The target is human cerebral dopamine neurotrophic factor: QGQEAGGRPGADCEVCKEFLNRFYKSLIDRGVNFSLDTIEKELISFCLDTKGKENRLCYYLGATKDAATKILSEVTRPMSVHMPAMKICEKLKKLDSQICELKYEKTLDLASVDLRKMRVAELKQILHSWGEECRACAEKTDYVNLIQELAPKYAATHPKTEL

The starting design is a 94-residue minibinder: SKLKELSNLLDENYEEMFELAQPIQGSKENKEEKKYLNKLIQELYAEVEKAEEEAEEMSDKEIEKTMEKLQKMFDKTKEELRKIAQMIKKAKNQ

Modelled complex:
Amino acid sequence: QGQEAGGRPGADCEVCKEFLNRFYKSLIDRGVNFSLDTIEKELISFCLDTKGKENRLCYYLGATKDAATKILSEVTRPMSVHMPAMKICEKLKKLDSQICELKYEKTLDLASVDLRKMRVAELKQILHSWGEECRACAEKTDYVNLIQELAPKYAATHPKTEL
Amino acid sequence: SKLKELSNLLDENYEEMFELAQPIQGSKENKEEKKYLNKLIQELYAEVEKAEEEAEEMSDKEIEKTMEKLQKMFDKTKEELRKIAQMIKKAKNQ
């Protein structure tokens, strides 16, 4: 898909790895029974609260009501024996390559982008990712100006991996 | 490559671990046995993940030694899982 694999091994399956790691940590933190039935129920419940790319992942796994294919056991079986999320995702990729093609939205780097060349829909997505909306915007420059005004506030609150 | 051989070795062992652990994890009783099983597997996989990360910088000969070490660790854990499963079967027959 449109990314270069040669310089960043392991960047593949970004959403799958992050989602499964977070799900697994929730099971450990709550001390749940690692039976197949329990993990499956927990996965379905965990997926109810997902949005965006993680909800799409849940759809591919069959953990949403409208899912056409159900491969939940391909997550629950290996997770019941604590298989690392990376390995689970590699196995899932062989079953459905769409699972590992999911990527989170890019972190905005204002120094590297020209907002004026972006589409209005993309500008709206940036604002939406910050929890903002421009009710008074009539044209693209309004969106650009608002994003530039808000960037100092949200650059410090964007999801960064320096945690 | 030796890294691919390592990955295949891990995949085979992960499947065997599932076969041994699943019946224990599926029981509603035996809370202490499950706690011990989970600790054993989590400790093993922490060492496996560390070794797999380090292997990216290893020579083929170093990777082979690592594979032998990891296989021994898997074998020990599988033996412990079999013992737990046997204990559970004996208790159930009482």

The binder's first two helices meet the target around residues 77 to 87, where a short loop joins two helices. Target V81, H82, M83 and P84 offer a packing surface, flanked by positively charged R77 and K87. All structures here are computed, and every verdict on binding comes from a prediction about the interface, not a measurement. Each design is made from, and compared with, the baseline: the best design so far.

## Design 1: S7D and Q42I

Binder S7 grazes target K87, while binder Q42 hydrogen-bonds to target Y24 and rests against H82. What do aspartate at 7 and isoleucine at 42 do?

Result: By the model, binding is about as likely as before, so the baseline stays. D7 has no steady contact, and I42 keeps only target H82 in a shifted pose. The bond to target Y24 looks dispensable, though a new salt bridge from binder E15 to target K87 may compensate.

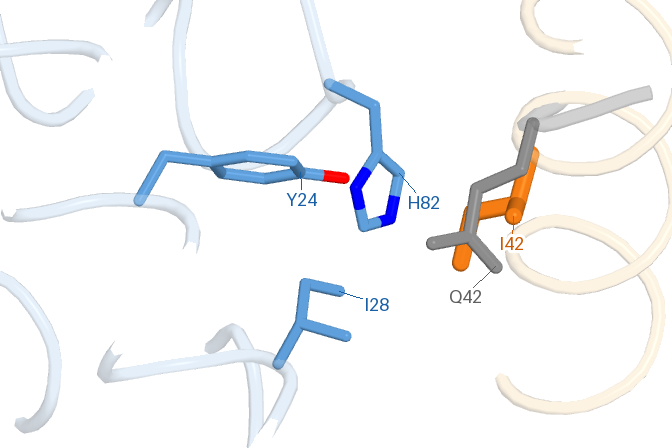
Q42I, with the old side chain in gray, the new one in orange, and target Y24, I28 and H82 in blue. These views use one predicted model apiece and draw its polar contacts as dashes; the discussion ignores those that don't recur across predictions.

## Design 2: N38L and E49F

On helix 2, binder N38 hydrogen-bonds to target H82, and binder E49 lies against target P84. What if both become hydrophobic?

Result: The model finds this design less likely to bind, and it is set aside. The pose shifts, with L38 only brushing target I28 and H82, and F49 meeting target M86. Leucine cannot make asparagine's hydrogen bond, a plausible cost, although the two edits are not separated.

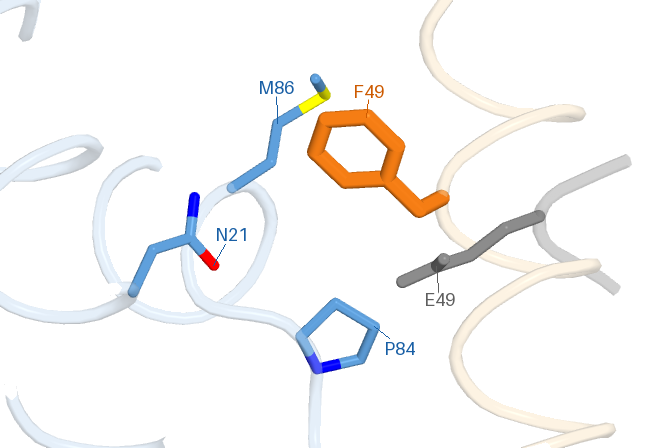
E49F with target N21, P84 and M86.

## Design 3: Y14F and N38Q

Binder Y14, on helix 1, sits against target M83, P84 and K87. What comes of removing its hydroxyl while lengthening binder N38, the partner of target H82, by one carbon?

Result: Predicted binding becomes far less likely, and neither edit is kept. The model cannot place the binder with confidence, leaving no contacts to interpret. Chemically conservative edits are not necessarily safe ones.

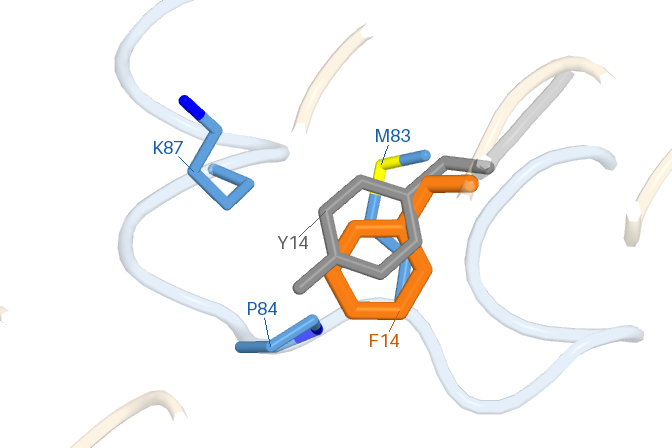
Y14F with target M83, P84 and K87.

## Design 4: Q25I

Binder Q25, on helix 1, hydrogen-bonds to the backbone of target S80. How does a nonpolar isoleucine fare there?

Result: The modelled likelihood of binding hardly moves, and Q25 stays. In a shifted pose, I25 nestles against target L36, R77 and V81. Hydrophobic packing may roughly repay the lost hydrogen bond.

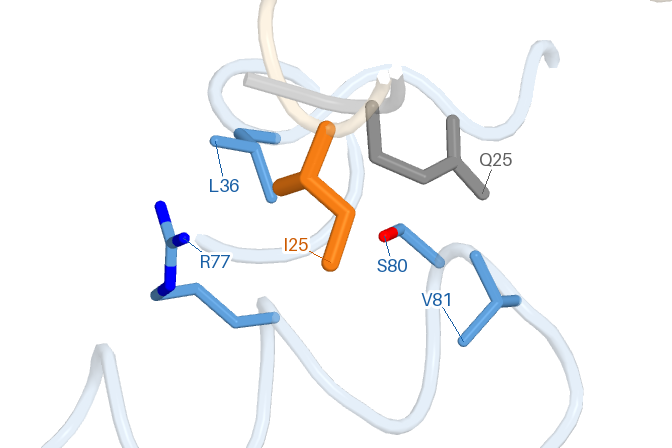
Q25I with target L36, R77, S80 and V81, the old binder laid onto the new pose.

## Design 5: F18W and G26S

Binder F18, on helix 1, packs against target R77 and V81, while binder G26 sits in a loop with no steady contact. What happens with a larger ring at 18 and serine at 26?

Result: This design is far less likely to bind, by the model, and is dropped. W18 keeps both packing partners and adds hydrogen bonds to target S80 and the R77 backbone, while S26 skims target N33 and S35. Elsewhere, binder Y14 loses target P84, and binder D11 trades target K87 for K91. The bulkier ring or the loss of a flexible glycine may disturb the wider fit.

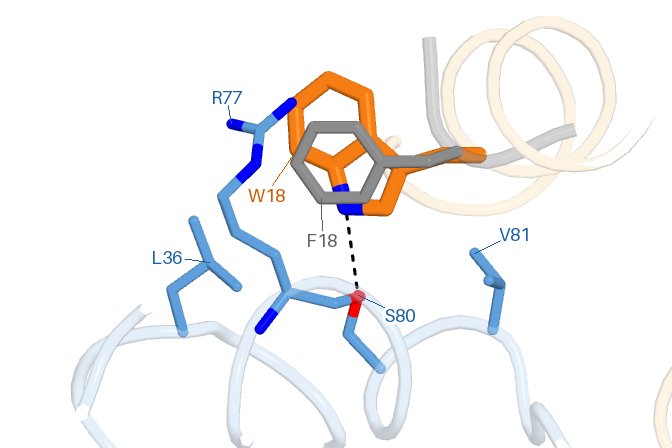
F18W with target L36, R77, S80 and V81.

## Design 6: F18Y and Q25T

One edit adds a hydroxyl to the binder ring facing target R77 and V81. The other shortens the side chain that reaches the backbone of target S80. How does the pair do?

Result: The model rates binding far less likely and offers no reliable pose, so the baseline holds. A hydroxyl may be costly to bury against valine, but threonine could also be responsible.

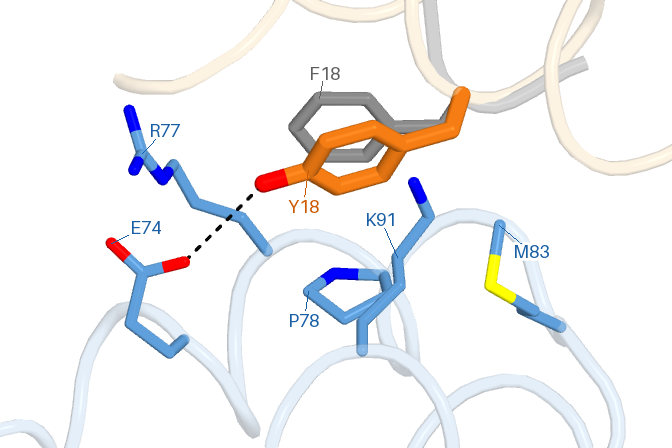
F18Y with target E74, R77, P78, M83 and K91, the old binder laid onto the new pose.

## Design 7: D11Q and Q42M

Binder D11, on helix 1, forms a salt bridge with target K87, and binder Q42 contacts target Y24 and H82. What follows from a neutral glutamine at 11 and methionine at 42?

Result: Binding is far less likely in the prediction, with no trustworthy placement, and both edits are discarded. Since position 42 accepts a hydrophobic residue in design 1, suspicion falls on the lost charge at 11, though this remains an inference.

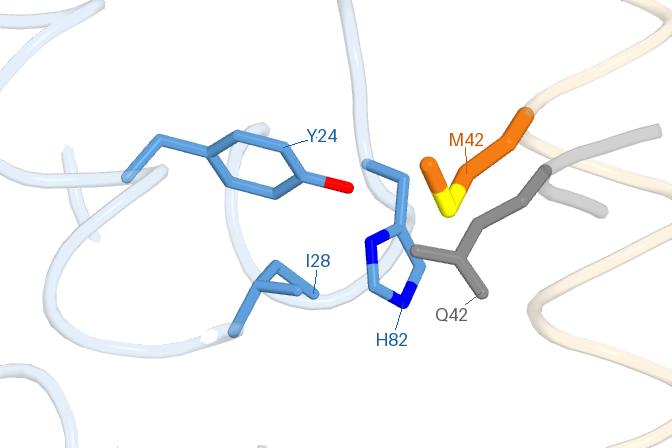
Q42M with target Y24, I28 and H82.

## Design 8: K34Q

Binder K34, on helix 2, makes only glancing contact with target N33. Does removing its charge matter?

Result: The design comes out slightly less likely to bind in the model, so K34 remains. Q34 touches target N33 just as lightly. That contact does not explain the dip, though elsewhere binder Q42 and Y45 lose target Y24 and M83, respectively.

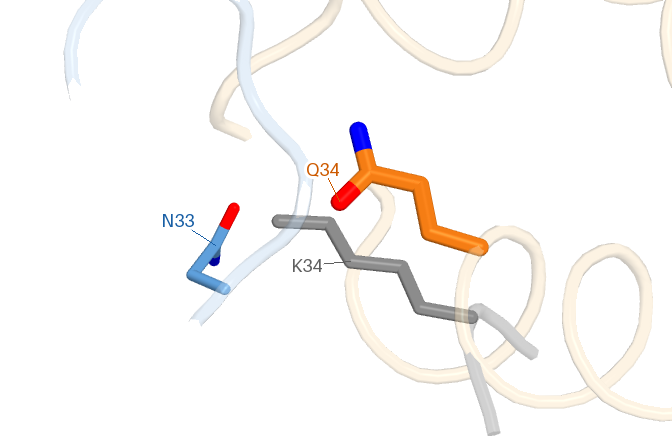
K34Q with target N33.

## Design 9: Y14W

Binder Y14 lies across target M83, P84 and K87. What does tryptophan's larger ring do in its place?

Result: Tryptophan makes the design less likely to bind, by the model, and is not kept. W14 covers target V81 through P84, but binder F18 loses target V81, and binder Q25 and Q42 lose their hydrogen bonds. The ring seems to take up space at its neighbors' expense.

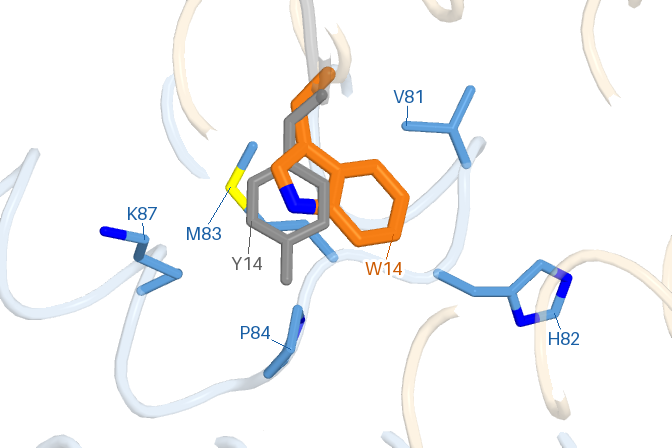
Y14W with target V81, H82, M83, P84 and K87.

## Design 10: M58L

Binder M58 lies in a loop and has no lasting contact with the target. Does leucine there change anything?

Result: Predicted binding is about equally likely, and the baseline is unchanged. L58 also stays clear of the target, which probably explains why this hydrophobic swap matters little.

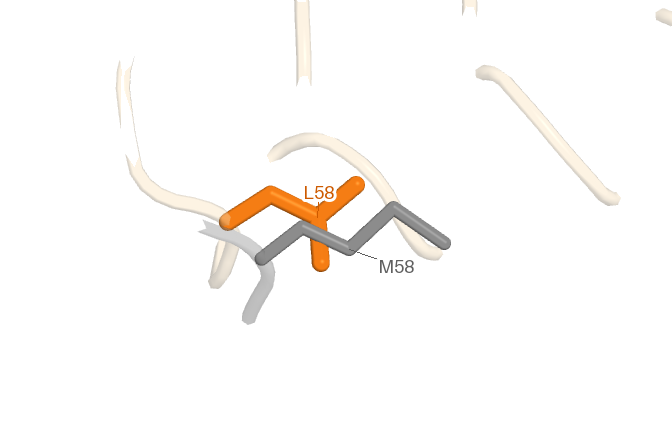
M58L, with no target residue close enough to be drawn.

## Design 11: I41Q

Binder I41, on helix 2, presses against target H82. How does a polar glutamine compare?

Result: By the model, this design is far more likely to bind, and it becomes the baseline. Q41 still packs against target H82 and now hydrogen-bonds to it, while binder N38 gives up its own bond. The pose shifts: binder M17 meets target V81, binder Q42 meets target I28, and binder Q25 bonds to the backbone of target L36 instead of S80. An amide probably suits histidine's polar ring better than a hydrocarbon does, and the new seating may contribute too.

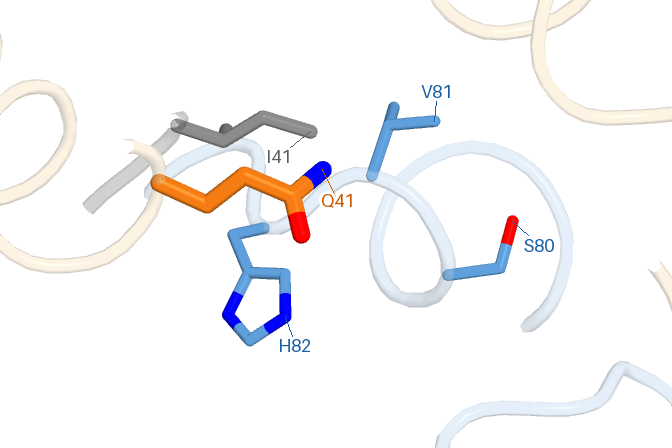
I41Q with target S80, V81 and H82.

## Design 12: E53L

In the new baseline, binder E53 on helix 2 just reaches target M86. What does leucine make of that neighbor?

Result: The model sees about the same chance of binding, so E53 stays. L53 packs against target M86, but binder F18 loses target V81 and binder Q42 loses target I28. Gains and losses may cancel.

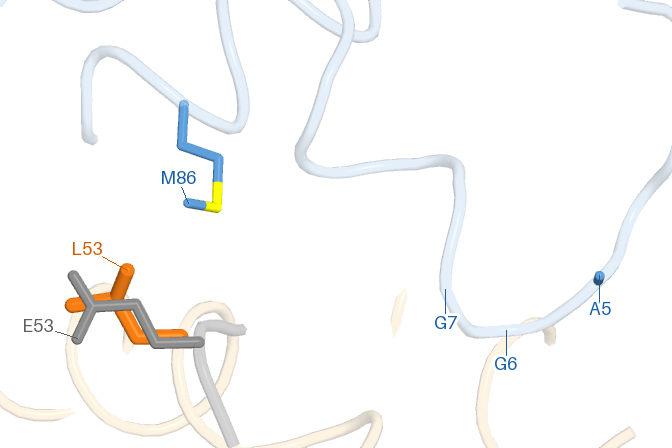
E53L with target A5, G6, G7 and M86.

## Design 13: E52Q

Binder E52, on helix 2, now rests on target M86, close to the like charge of target E90. What if it becomes a neutral amide?

Result: Binding is about as likely as for the baseline, in the model, and the edit is left behind. Q52 packs against target M86 and K87 and hydrogen-bonds to E90. The repulsion apparently costs little.

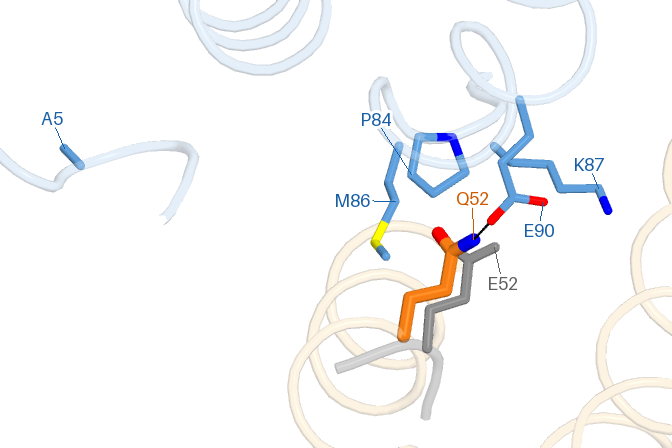
E52Q with target M86, K87 and E90.

## Design 14: S7H and E52N

Binder S7, on helix 1, now hydrogen-bonds to target K87. What happens when it becomes histidine and binder E52, beside target M86 and E90, becomes the shorter asparagine?

Result: The pair lowers the predicted likelihood of binding and is rejected. H7 only grazes target M86 and K87, while N52 keeps its packing on target M86. Removing the charge at 52 is harmless in design 13, so the lost serine bond is a reasonable suspect, though asparagine's shorter reach may count.

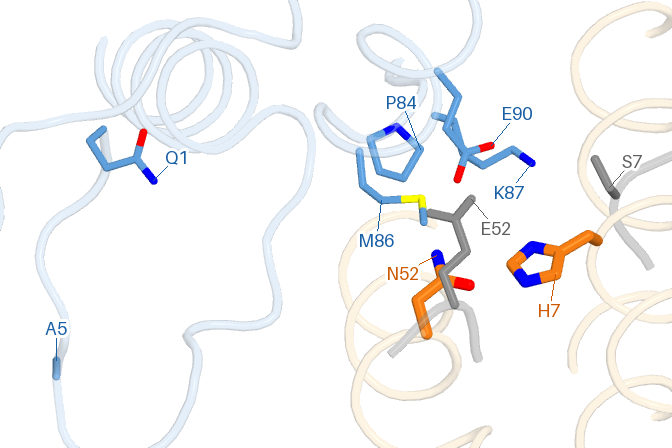
E52N and S7H with target P84, M86, K87 and E90.

## Design 15: E49W

Binder E49 now makes only faint contact with target N21 and P84. How does a large aromatic side chain fare here?

Result: The computed chance of binding stays roughly level, and E49 is retained. W49 spreads over target N21, A85 and M86. There seems to be room for bulk, but the contacts do not explain why it earns nothing.

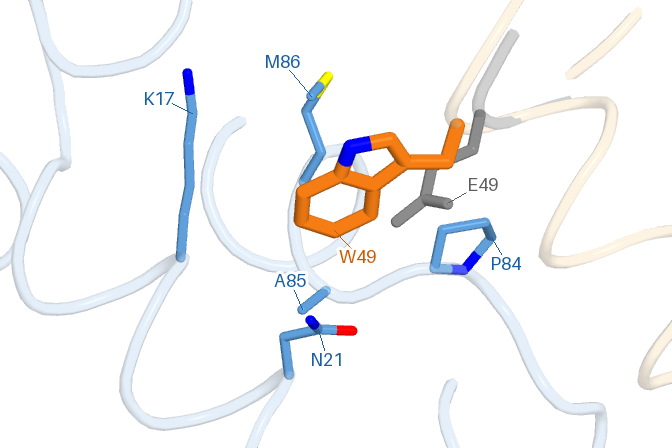
E49W with target N21, P84, A85 and M86.

## Design 16: A21F and E52I

Binder A21, on helix 1, scarcely reaches target V81, and binder E52 still sits on target M86 near E90. What do phenylalanine at 21 and isoleucine at 52 bring?

Result: The model judges this design slightly more likely to bind, and both edits join the baseline. F21 packs against target S80 and V81, while I52 and binder E53 lie against target M86. The ring may fill a gap, and isoleucine may suit the nonpolar methionine, but neither edit can claim the gain alone.

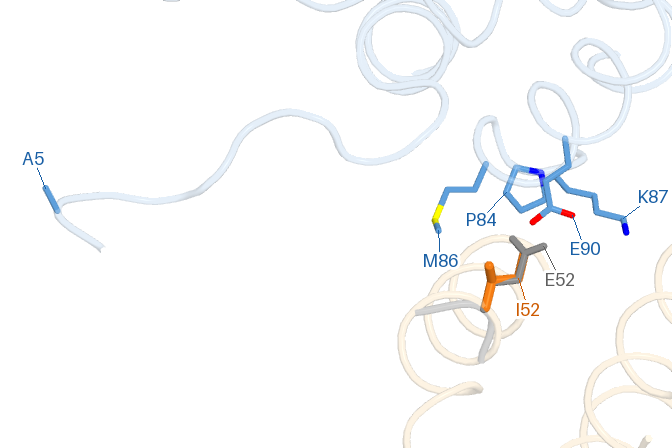
E52I with target P84, M86, K87 and E90.

## Design 17: Y45R

Binder Y45, on helix 2, hydrogen-bonds to target N21 and packs against target Y24, M83 and P84. What happens when arginine replaces the ring?

Result: Binding becomes slightly more likely, by the model, and the edit is carried forward. R45 keeps target N21, Y24 and P84 and exchanges M83 for H82, while binder E49 settles against target P84. Arginine's flexible chain and flat, polar tip may do tyrosine's jobs with a somewhat better fit.

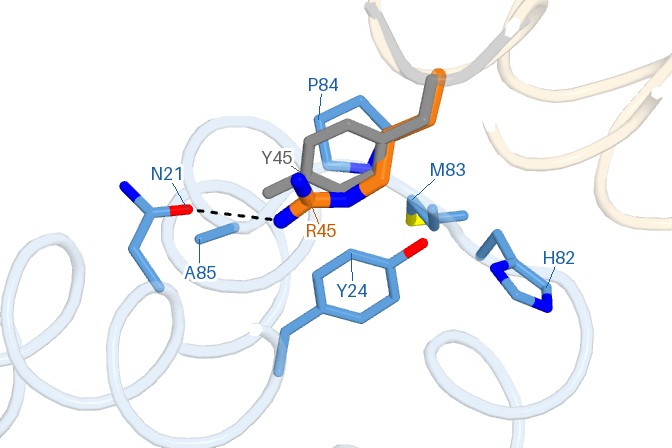
Y45R with target N21, Y24, H82, M83 and P84.

## What this target wants

The best design overall carries A21F, I41Q, Y45R and E52I, and is predicted to be far more likely to bind than the start: SKLKELSNLLDENYEEMFELFQPIQGSKENKEEKKYLNKLQQELRAEVEKAIEEAEEMSDKEIEKTMEKLQKMFDKTKEELRKIAQMIKKAKNQ

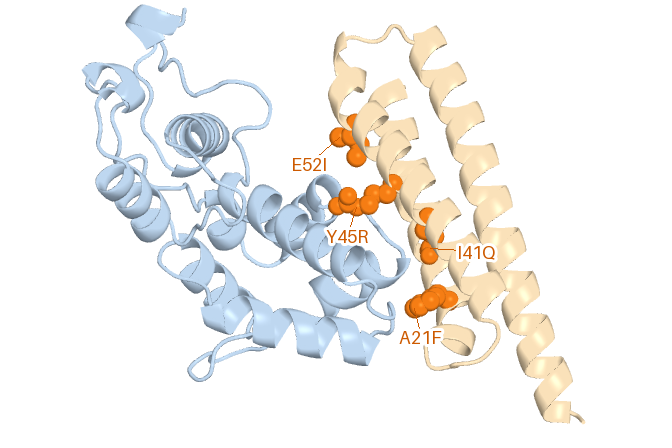
The whole final complex, with the target in pale blue, the binder in pale orange and side chains that differ from the start as orange spheres.

On binder helix 2, the predictions favor polar side chains that can also pack around target H82. Glutamine at 41 gives the largest gain, although in the final model it packs there without its earlier hydrogen bond. Arginine at 45 spans target N21, Y24, H82 and P84. Binder Q42 covers target I28, binder V48 and E49 cover target P84, and binder I52 and E53 cover target M86.

On binder helix 1, they favor single aromatic rings: tyrosine at 14 against target M83 and P84, and phenylalanine at 18 and perhaps 21, joining binder M17 around target V81. Polar contacts flank this patch, with binder S7 and D11 holding target K87, and binder Q25 bonding to the backbone of target L36.

The predictions argue against tryptophan at binder position 14 and show no benefit from tryptophan at 49 or leucine at 53. They also suggest caution at binder positions 11, 18 and 38, where every edit tried belongs to a losing pair. Above all, they discourage adding local contacts at the expense of those the rest of the binder already makes.